Scientist: The target is UPF0250 protein CKO_02527, from Gammaproteobacteria.

Target sequence: MKTKLNELLEFPTPFTYKVMGQALPELVDQVVEVVQRHAPGDYSPTVKPSSKGNYHSVSITINATHIEQVETLYEELGNIDIVRMVL

Starting minibinder sequence: MFNLVLEVFKEMGIKASSQKKEAAASRVIEQAEKLVDPNLSEKTKFRLILKKMKDNLRLTALNAEDFFGVKVPKSVDERIKIVDRIMNEAINQ

Modelled complex:
């Protein structure tokens, strides 16, 4: 995300992360905890099971205020142990 | 690598905006690059990055409708076959 969309984003803007991680009950809470550290707010993330894997996809939308926030969240979400991929 | 990923999305029938597909392609590549030892030779790094990209694209194919917010008529099995065909050709060159 830190490459192409940076050129088109005008802040503040809604920004949605798609976080795919192991299908464990703590996944959503860990995603929200990371998001709260860099974008405090009220969040209602959605969770969907993957088609054939033991992964869940968590969608969470922030009101992004600057590009460093977007890039930092991308990195920190990817650092969660049970997260496999962030899109 | 970028055009390779866009080819995979096109073959899977992903009808999302170009902006969304391009952003997804960048993330697939970047996350693969982070998994490969930067001290390896350039030839070895390139091949390993392609292998990690294949893994990431398989996960993208499994979850394509969620990731892109569109219906994808091709079945998951068809999408996986597309990923494997295109990425294996690239890896073996």
């Amino acid at each position: 995300m830190k490459t192409k969309l940076n050129e088109l984003l005008e802040f503040p803007t809604p920004f949605t992360y798609k976080v795919m991680g192991q299908a464990l009950p703590e996944l959503v809470d860990q995603v929200v905890e990371v998001v709260q550290r860099h974008a405090p707010g009220d969040y209602s993330p959605t969770v969907k099971p993957s088609s054939k894997g033991n992964y869940h996809s968590v969608s969470i939308t922030i009101n992004a205020t600057h590009i460093e926030q977007v890039e930092t969240l991308y990195e920190e979400l990817g650092n969660i142990d049970i997260v496999r991929m962030v899109l | 690598m970028f055009n390779l990923v866009l080819e995979v999305f096109k073959e899977m029938g992903i009808k999302a905006s170009s902006q969304k597909k391009e952003a997804a392609a960048s993330r697939v590549i970047e996350q693969a690059e982070k998994l490969v030892d930067p001290n390896l030779s350039e030839k070895t790094k390139f091949r390993l990055i392609l292998k990690k990209m294949k893994d990431n694209l398989r996960l993208t194919a499994l979850n394509a409708e969620d990731f892109f917010g569109v219906k994808v008529p091709k079945s998951v099995d068809e999408r996986i076959k597309i990923v494997d065909r295109i990425m294996n050709e690239a890896i073996n060159q």

Colleague: All the structures and binding effects discussed here are computed predictions rather than measurements.

Scientist: What happens with serine in place of Asn56, in the binder's third helix?

Colleague: That swap is expected to reduce affinity. Neither the starting design nor the mutant has a reliably modelled position on the target, so the cost of the shorter polar side chain can't be traced to a contact. The starting design remains the incumbent, the best so far.

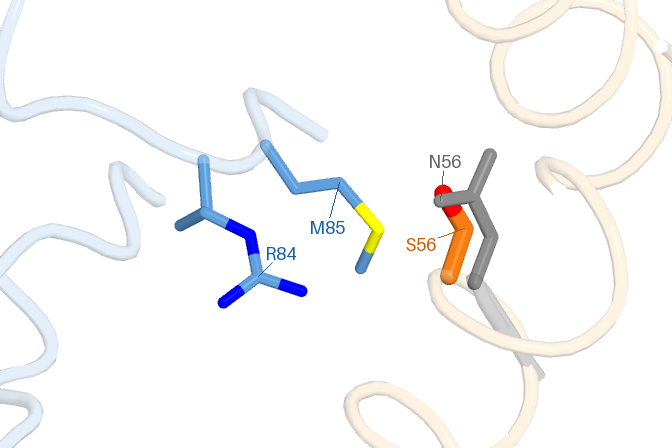
Serine in place of binder Asn56, with the old side chain gray, the new one orange, and target Arg84 and Met85 blue. Dashes in these pictures mark polar contacts in a single prediction; some don't hold up in repeat predictions, and the text doesn't count them.

Scientist: And isoleucine in place of Gln31, in the second helix?

Colleague: It is also expected to reduce affinity, so Gln31 stays. A branched hydrocarbon can't form the hydrogen bonds that an amide can, but with both complexes uncertain, I can't say whether that is the cause.

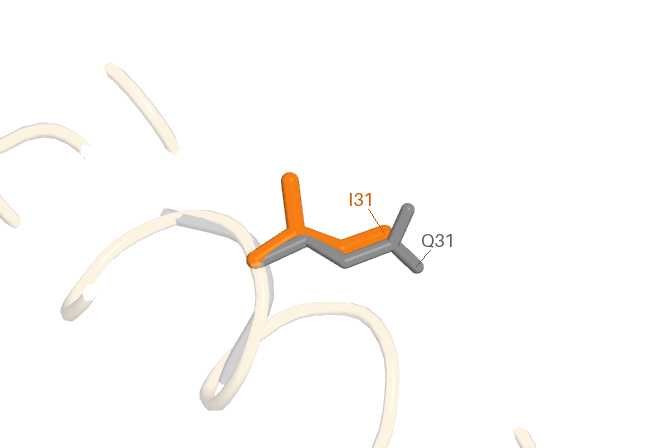
Isoleucine in place of binder Gln31, with the old binder overlaid on the new pose and no target residue near enough to draw.

Scientist: What about asparagine in place of Leu59, in the third helix?

Colleague: Reduced affinity is the prediction, and the leucine is kept. Losing a hydrophobic side chain that suits a helix could hurt packing or folding. That is only an inference, since neither version settles convincingly on the target.

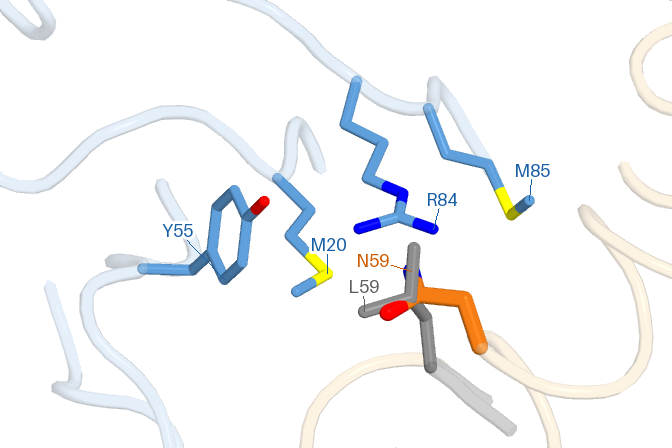
Asparagine in place of binder Leu59, shown with target Met20, Tyr55, Arg84 and Met85.

Scientist: How does tyrosine in place of Arg27, in the second helix, compare?

Colleague: Relative to the incumbent, it is expected to reduce affinity. It trades a flexible, positively charged side chain for a neutral aromatic one, but there are no trustworthy contacts to explain the result. Arg27 stays.

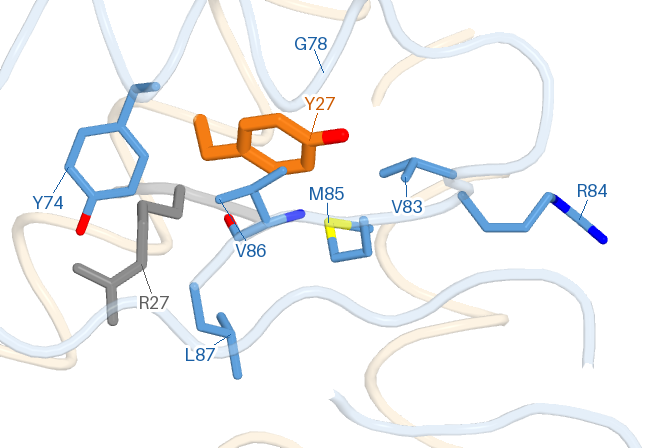
Tyrosine in place of binder Arg27, with target residues including Tyr74, Met85, Val86 and Leu87.

Scientist: And lysine in place of Arg27?

Colleague: Lysine too is expected to reduce affinity, and is set aside. The binder's placement is still unclear, but positive charge alone seems insufficient. Both replacements lack arginine's guanidinium group, so its shape or hydrogen bonding may matter.

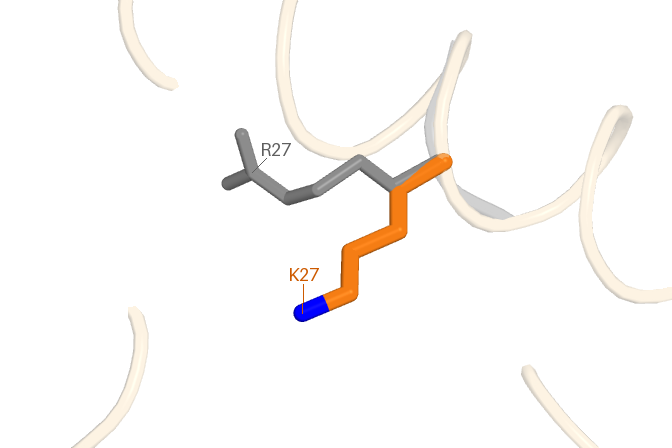
Lysine in place of binder Arg27, with the old binder superimposed on the new pose and no target residue within drawing distance.

Scientist: What does aspartate in place of Phe67 do in the third helix?

Colleague: The expected effect is to reduce affinity, leaving the incumbent as it is. A small charged group may be a poor substitute for a nonpolar surface here, though the modelled arrangements are too doubtful to show what either residue meets.

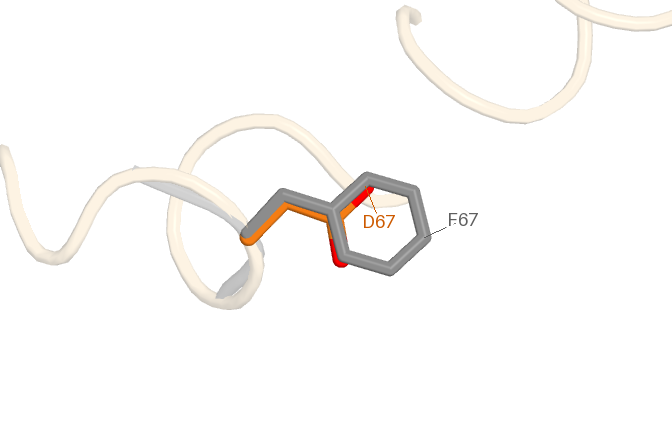
Aspartate in place of binder Phe67, with the old binder overlaid on the new pose and no target residue close enough to show.

Scientist: In the first helix, what about tryptophan in place of Phe2?

Colleague: Predicted affinity is essentially unchanged. One aromatic residue replaces another, and neither version has a dependable binding geometry. Phe2 is retained.

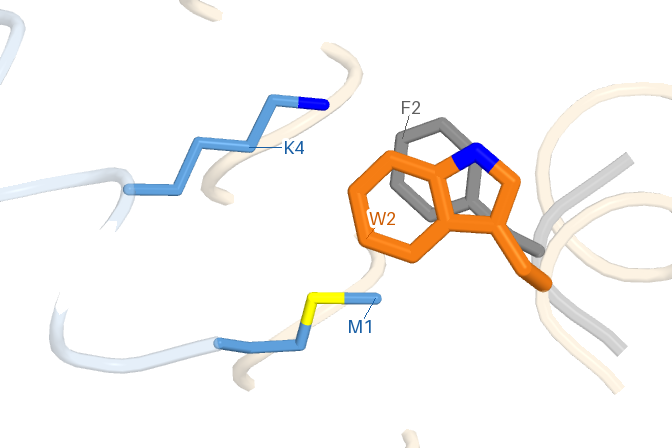
Tryptophan in place of binder Phe2, shown with target Met1 and Lys4.

Scientist: What happens with phenylalanine in place of Asn63, in the third helix?

Colleague: This swap is expected to enhance affinity greatly. With asparagine, the binder has no well-defined placement. With phenylalanine it does, and the ring lies against target Met20, Pro49, Ser50, Tyr55, His56 and Ser57. The methionine, proline and tyrosine offer nonpolar surface that a broad ring can cover better than a small amide, so it plausibly anchors the helix. This mutant becomes the incumbent.

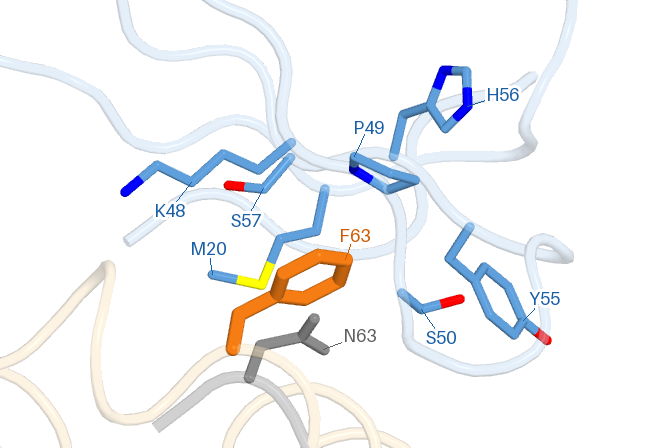
Phenylalanine in place of binder Asn63, with target residues including Met20, Pro49, Ser50, Tyr55, His56 and Ser57.

Scientist: One turn along that helix, how does glutamate in place of Asp66 fare?

Colleague: It is expected to reduce affinity sharply. Aspartate rests against target Lys18 and Lys48, forms salt bridges with both, and hydrogen bonds to target Ser57. Glutamate keeps the Lys18 bridge and adds a backbone hydrogen bond to that residue, but touches Lys48 without a salt bridge and bonds to target Ser59 instead of Ser57. The extra methylene probably moves the charge away from where it can serve both lysines. Asp66 stays.

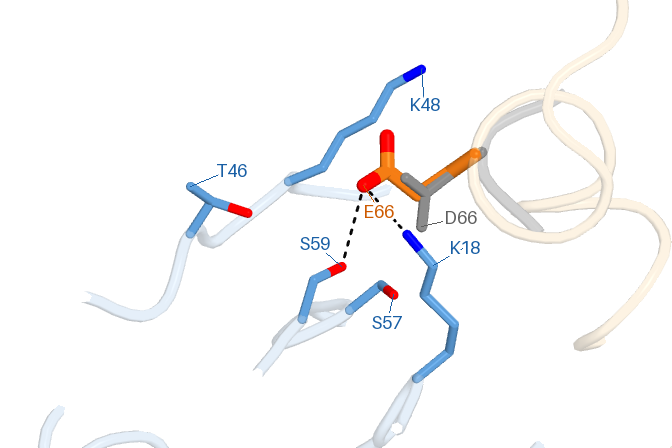
Glutamate in place of binder Asp66, shown with target Lys18, Thr46, Lys48, Ser57 and Ser59.

Scientist: And asparagine in place of Asp66?

Colleague: A large reduction in affinity is expected here too, so the incumbent stands. The mutant no longer has a reliable placement on the target. Asparagine is about aspartate's size but lacks the charge to form salt bridges with the lysines. Together, the two swaps suggest that this position needs both negative charge and short reach.

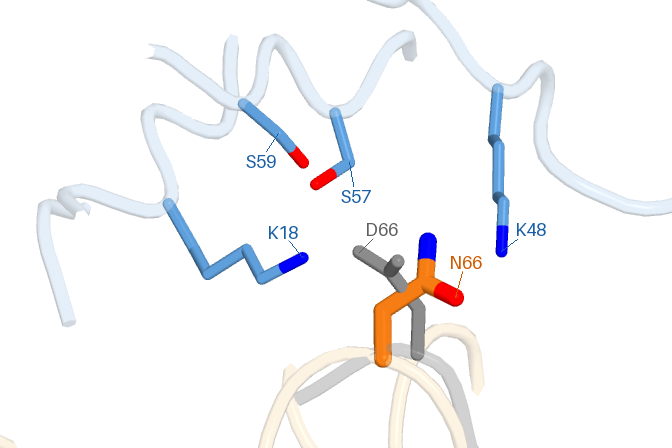
Asparagine in place of binder Asp66, with the mutant overlaid on the earlier design's pose beside target Lys18, Lys48, Ser57 and Ser59.

Scientist: What about proline in place of Ser26, in the second helix?

Colleague: That is expected to reduce affinity substantially. Neither residue touches the target consistently in this comparison, so contacts don't explain it. Proline lacks the backbone amide hydrogen that a helix uses for bonding, and may distort this part of the binder. The serine is kept.

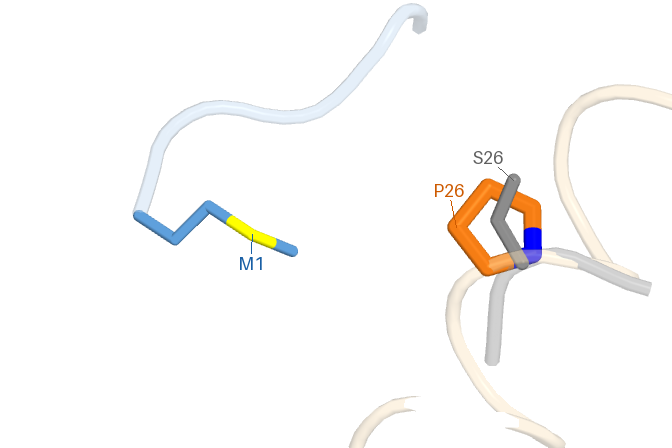
Proline in place of binder Ser26, shown with target Met1.

Scientist: Back in the third helix, what does valine in place of Phe67 do?

Colleague: Valine is expected to enhance affinity, and it joins Phe63 in the incumbent. The old ring lies against target Lys18 and Leu87, whereas valine meets target Met20 and Leu87. A compact hydrophobic group may fit those nonpolar neighbours better. Aspartate's earlier result is consistent with a preference for nonpolar character, although that mutant lacks Phe63.

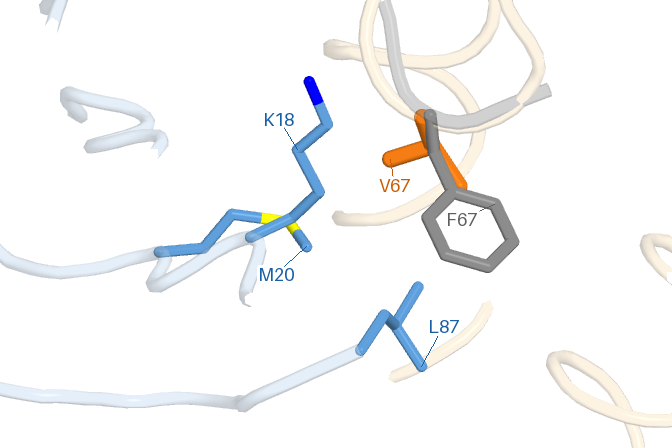
Valine in place of binder Phe67, shown with target Lys18, Met20 and Leu87.

Scientist: And histidine in place of Ala23, in the second helix?

Colleague: Enhanced affinity is expected. Alanine makes no lasting contact with the target, while histidine reaches target Leu5 and Tyr74 and hydrogen bonds to the tyrosine. Binder Arg27 also gains a hydrogen bond to the backbone of target Val86. A ring that can both pack and bond seems suited to this partly polar patch, and may help seat the helix. His23 is carried forward.

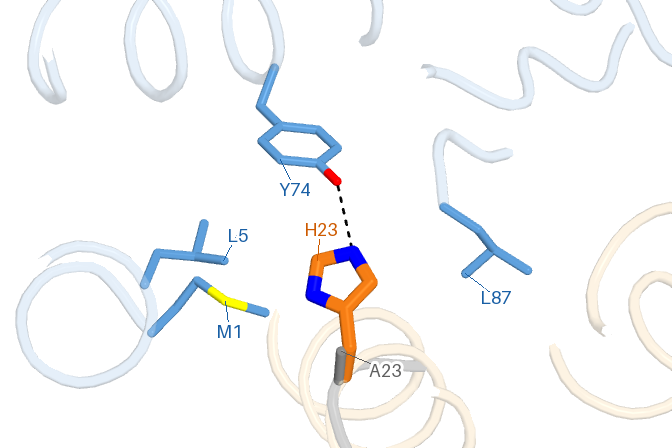
Histidine in place of binder Ala23, shown with target Met1, Leu5, Tyr74 and Leu87.

Scientist: How does glutamine in place of Thr60, in the third helix, compare?

Colleague: It is expected to reduce affinity. Threonine only grazes target Met85 and Leu87, while glutamine packs against Met85. Elsewhere, binder His23 gains contact with target Leu87, and binder Val28 with target Met85. However, packing is lost between binder His23 and target Tyr74, binder Leu59 and target Met85, and binder Leu62 and target Ser50. The longer side chain may shift the interface at a net cost, and Thr60 stays.

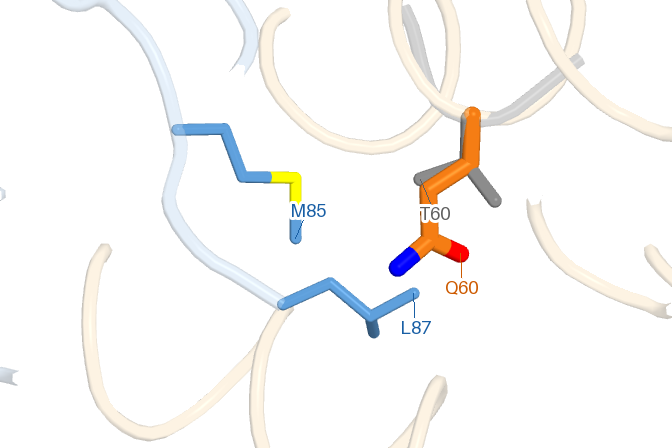
Glutamine in place of binder Thr60, shown with target Met85 and Leu87.

Scientist: What happens with alanine in place of Glu30, in the second helix?

Colleague: No appreciable change in affinity is expected. Both residues merely brush target Met1, which suggests that the glutamate contributes little to the interface. The incumbent is unchanged.

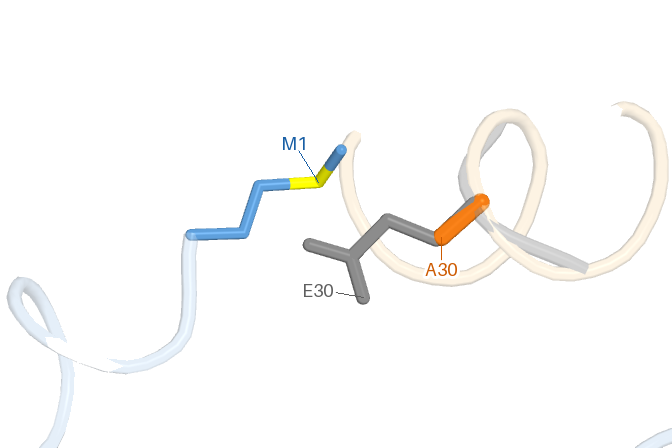
Alanine in place of binder Glu30, shown with target Met1.

Scientist: And isoleucine in place of Glu30?

Colleague: That is expected to leave affinity about level. Glutamate's faint contact with target Met1 gives way to no persistent contact at all. The position appears to tolerate quite different side chains, and Glu30 is retained.

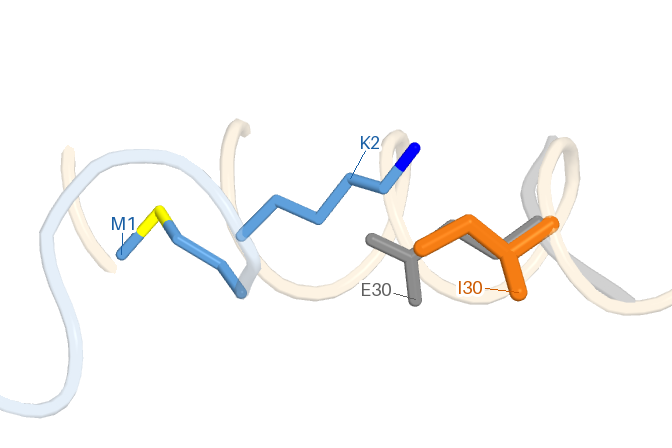
Isoleucine in place of binder Glu30, shown with target Met1 and Lys2.

Scientist: Which design comes out best overall?

Colleague: The one with histidine in place of Ala23, phenylalanine in place of Asn63 and valine in place of Phe67. Together these swaps are expected to enhance affinity greatly over the start, and the interface is modelled with confidence.

Final sequence: MFNLVLEVFKEMGIKASSQKKEHAASRVIEQAEKLVDPNLSEKTKFRLILKKMKDNLRLTALFAEDVFGVKVPKSVDERIKIVDRIMNEAINQ

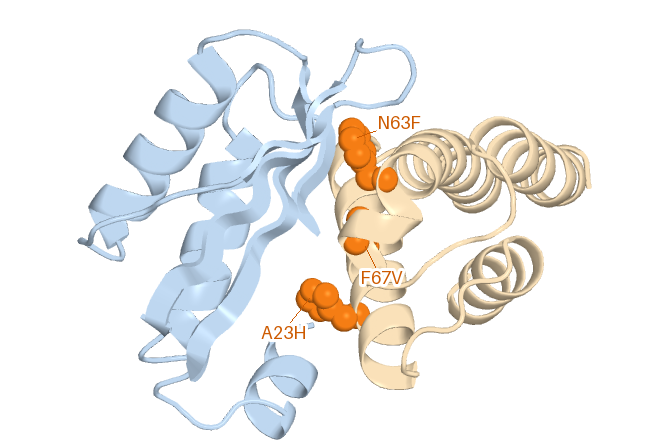
The whole final complex, with the target pale blue, the binder pale orange and the side chains that differ from the start as orange spheres.

Scientist: So what does this target want from a binder?

Colleague: On the binder's third helix, the predictions favor an aromatic ring at position 63, against the target patch around Met20, Pro49 and Tyr55. They favor aspartate at 66, pairing with target Lys18 and Lys48, and a compact hydrophobic residue at 67, which in the final model touches target Leu87. Binder Leu59 and Leu62 add nonpolar packing around target Tyr55, while binder Asn56 and Leu59 meet target Met85.

On the second helix, they favor histidine at 23 against target Leu5 and Tyr74. Binder Arg27 and Gln31 both hydrogen bond to the backbone of target Val86. In hindsight, these contacts may explain why the swaps at 27, 31, 56 and 59 fare poorly. Binder Glu22 and Lys34 form salt bridges with target Lys4 and Glu75 respectively, though no mutant tests their worth. Position 30 looks permissive.

The predictions argue against lengthening or neutralizing binder Asp66 and against proline at 26. Less strongly, they disfavor glutamine at 60, a small polar residue at 59 and an acid at 67. They also favor keeping the exact side chains of Asp66 and Arg27, where even swaps that preserve charge are expected to reduce affinity.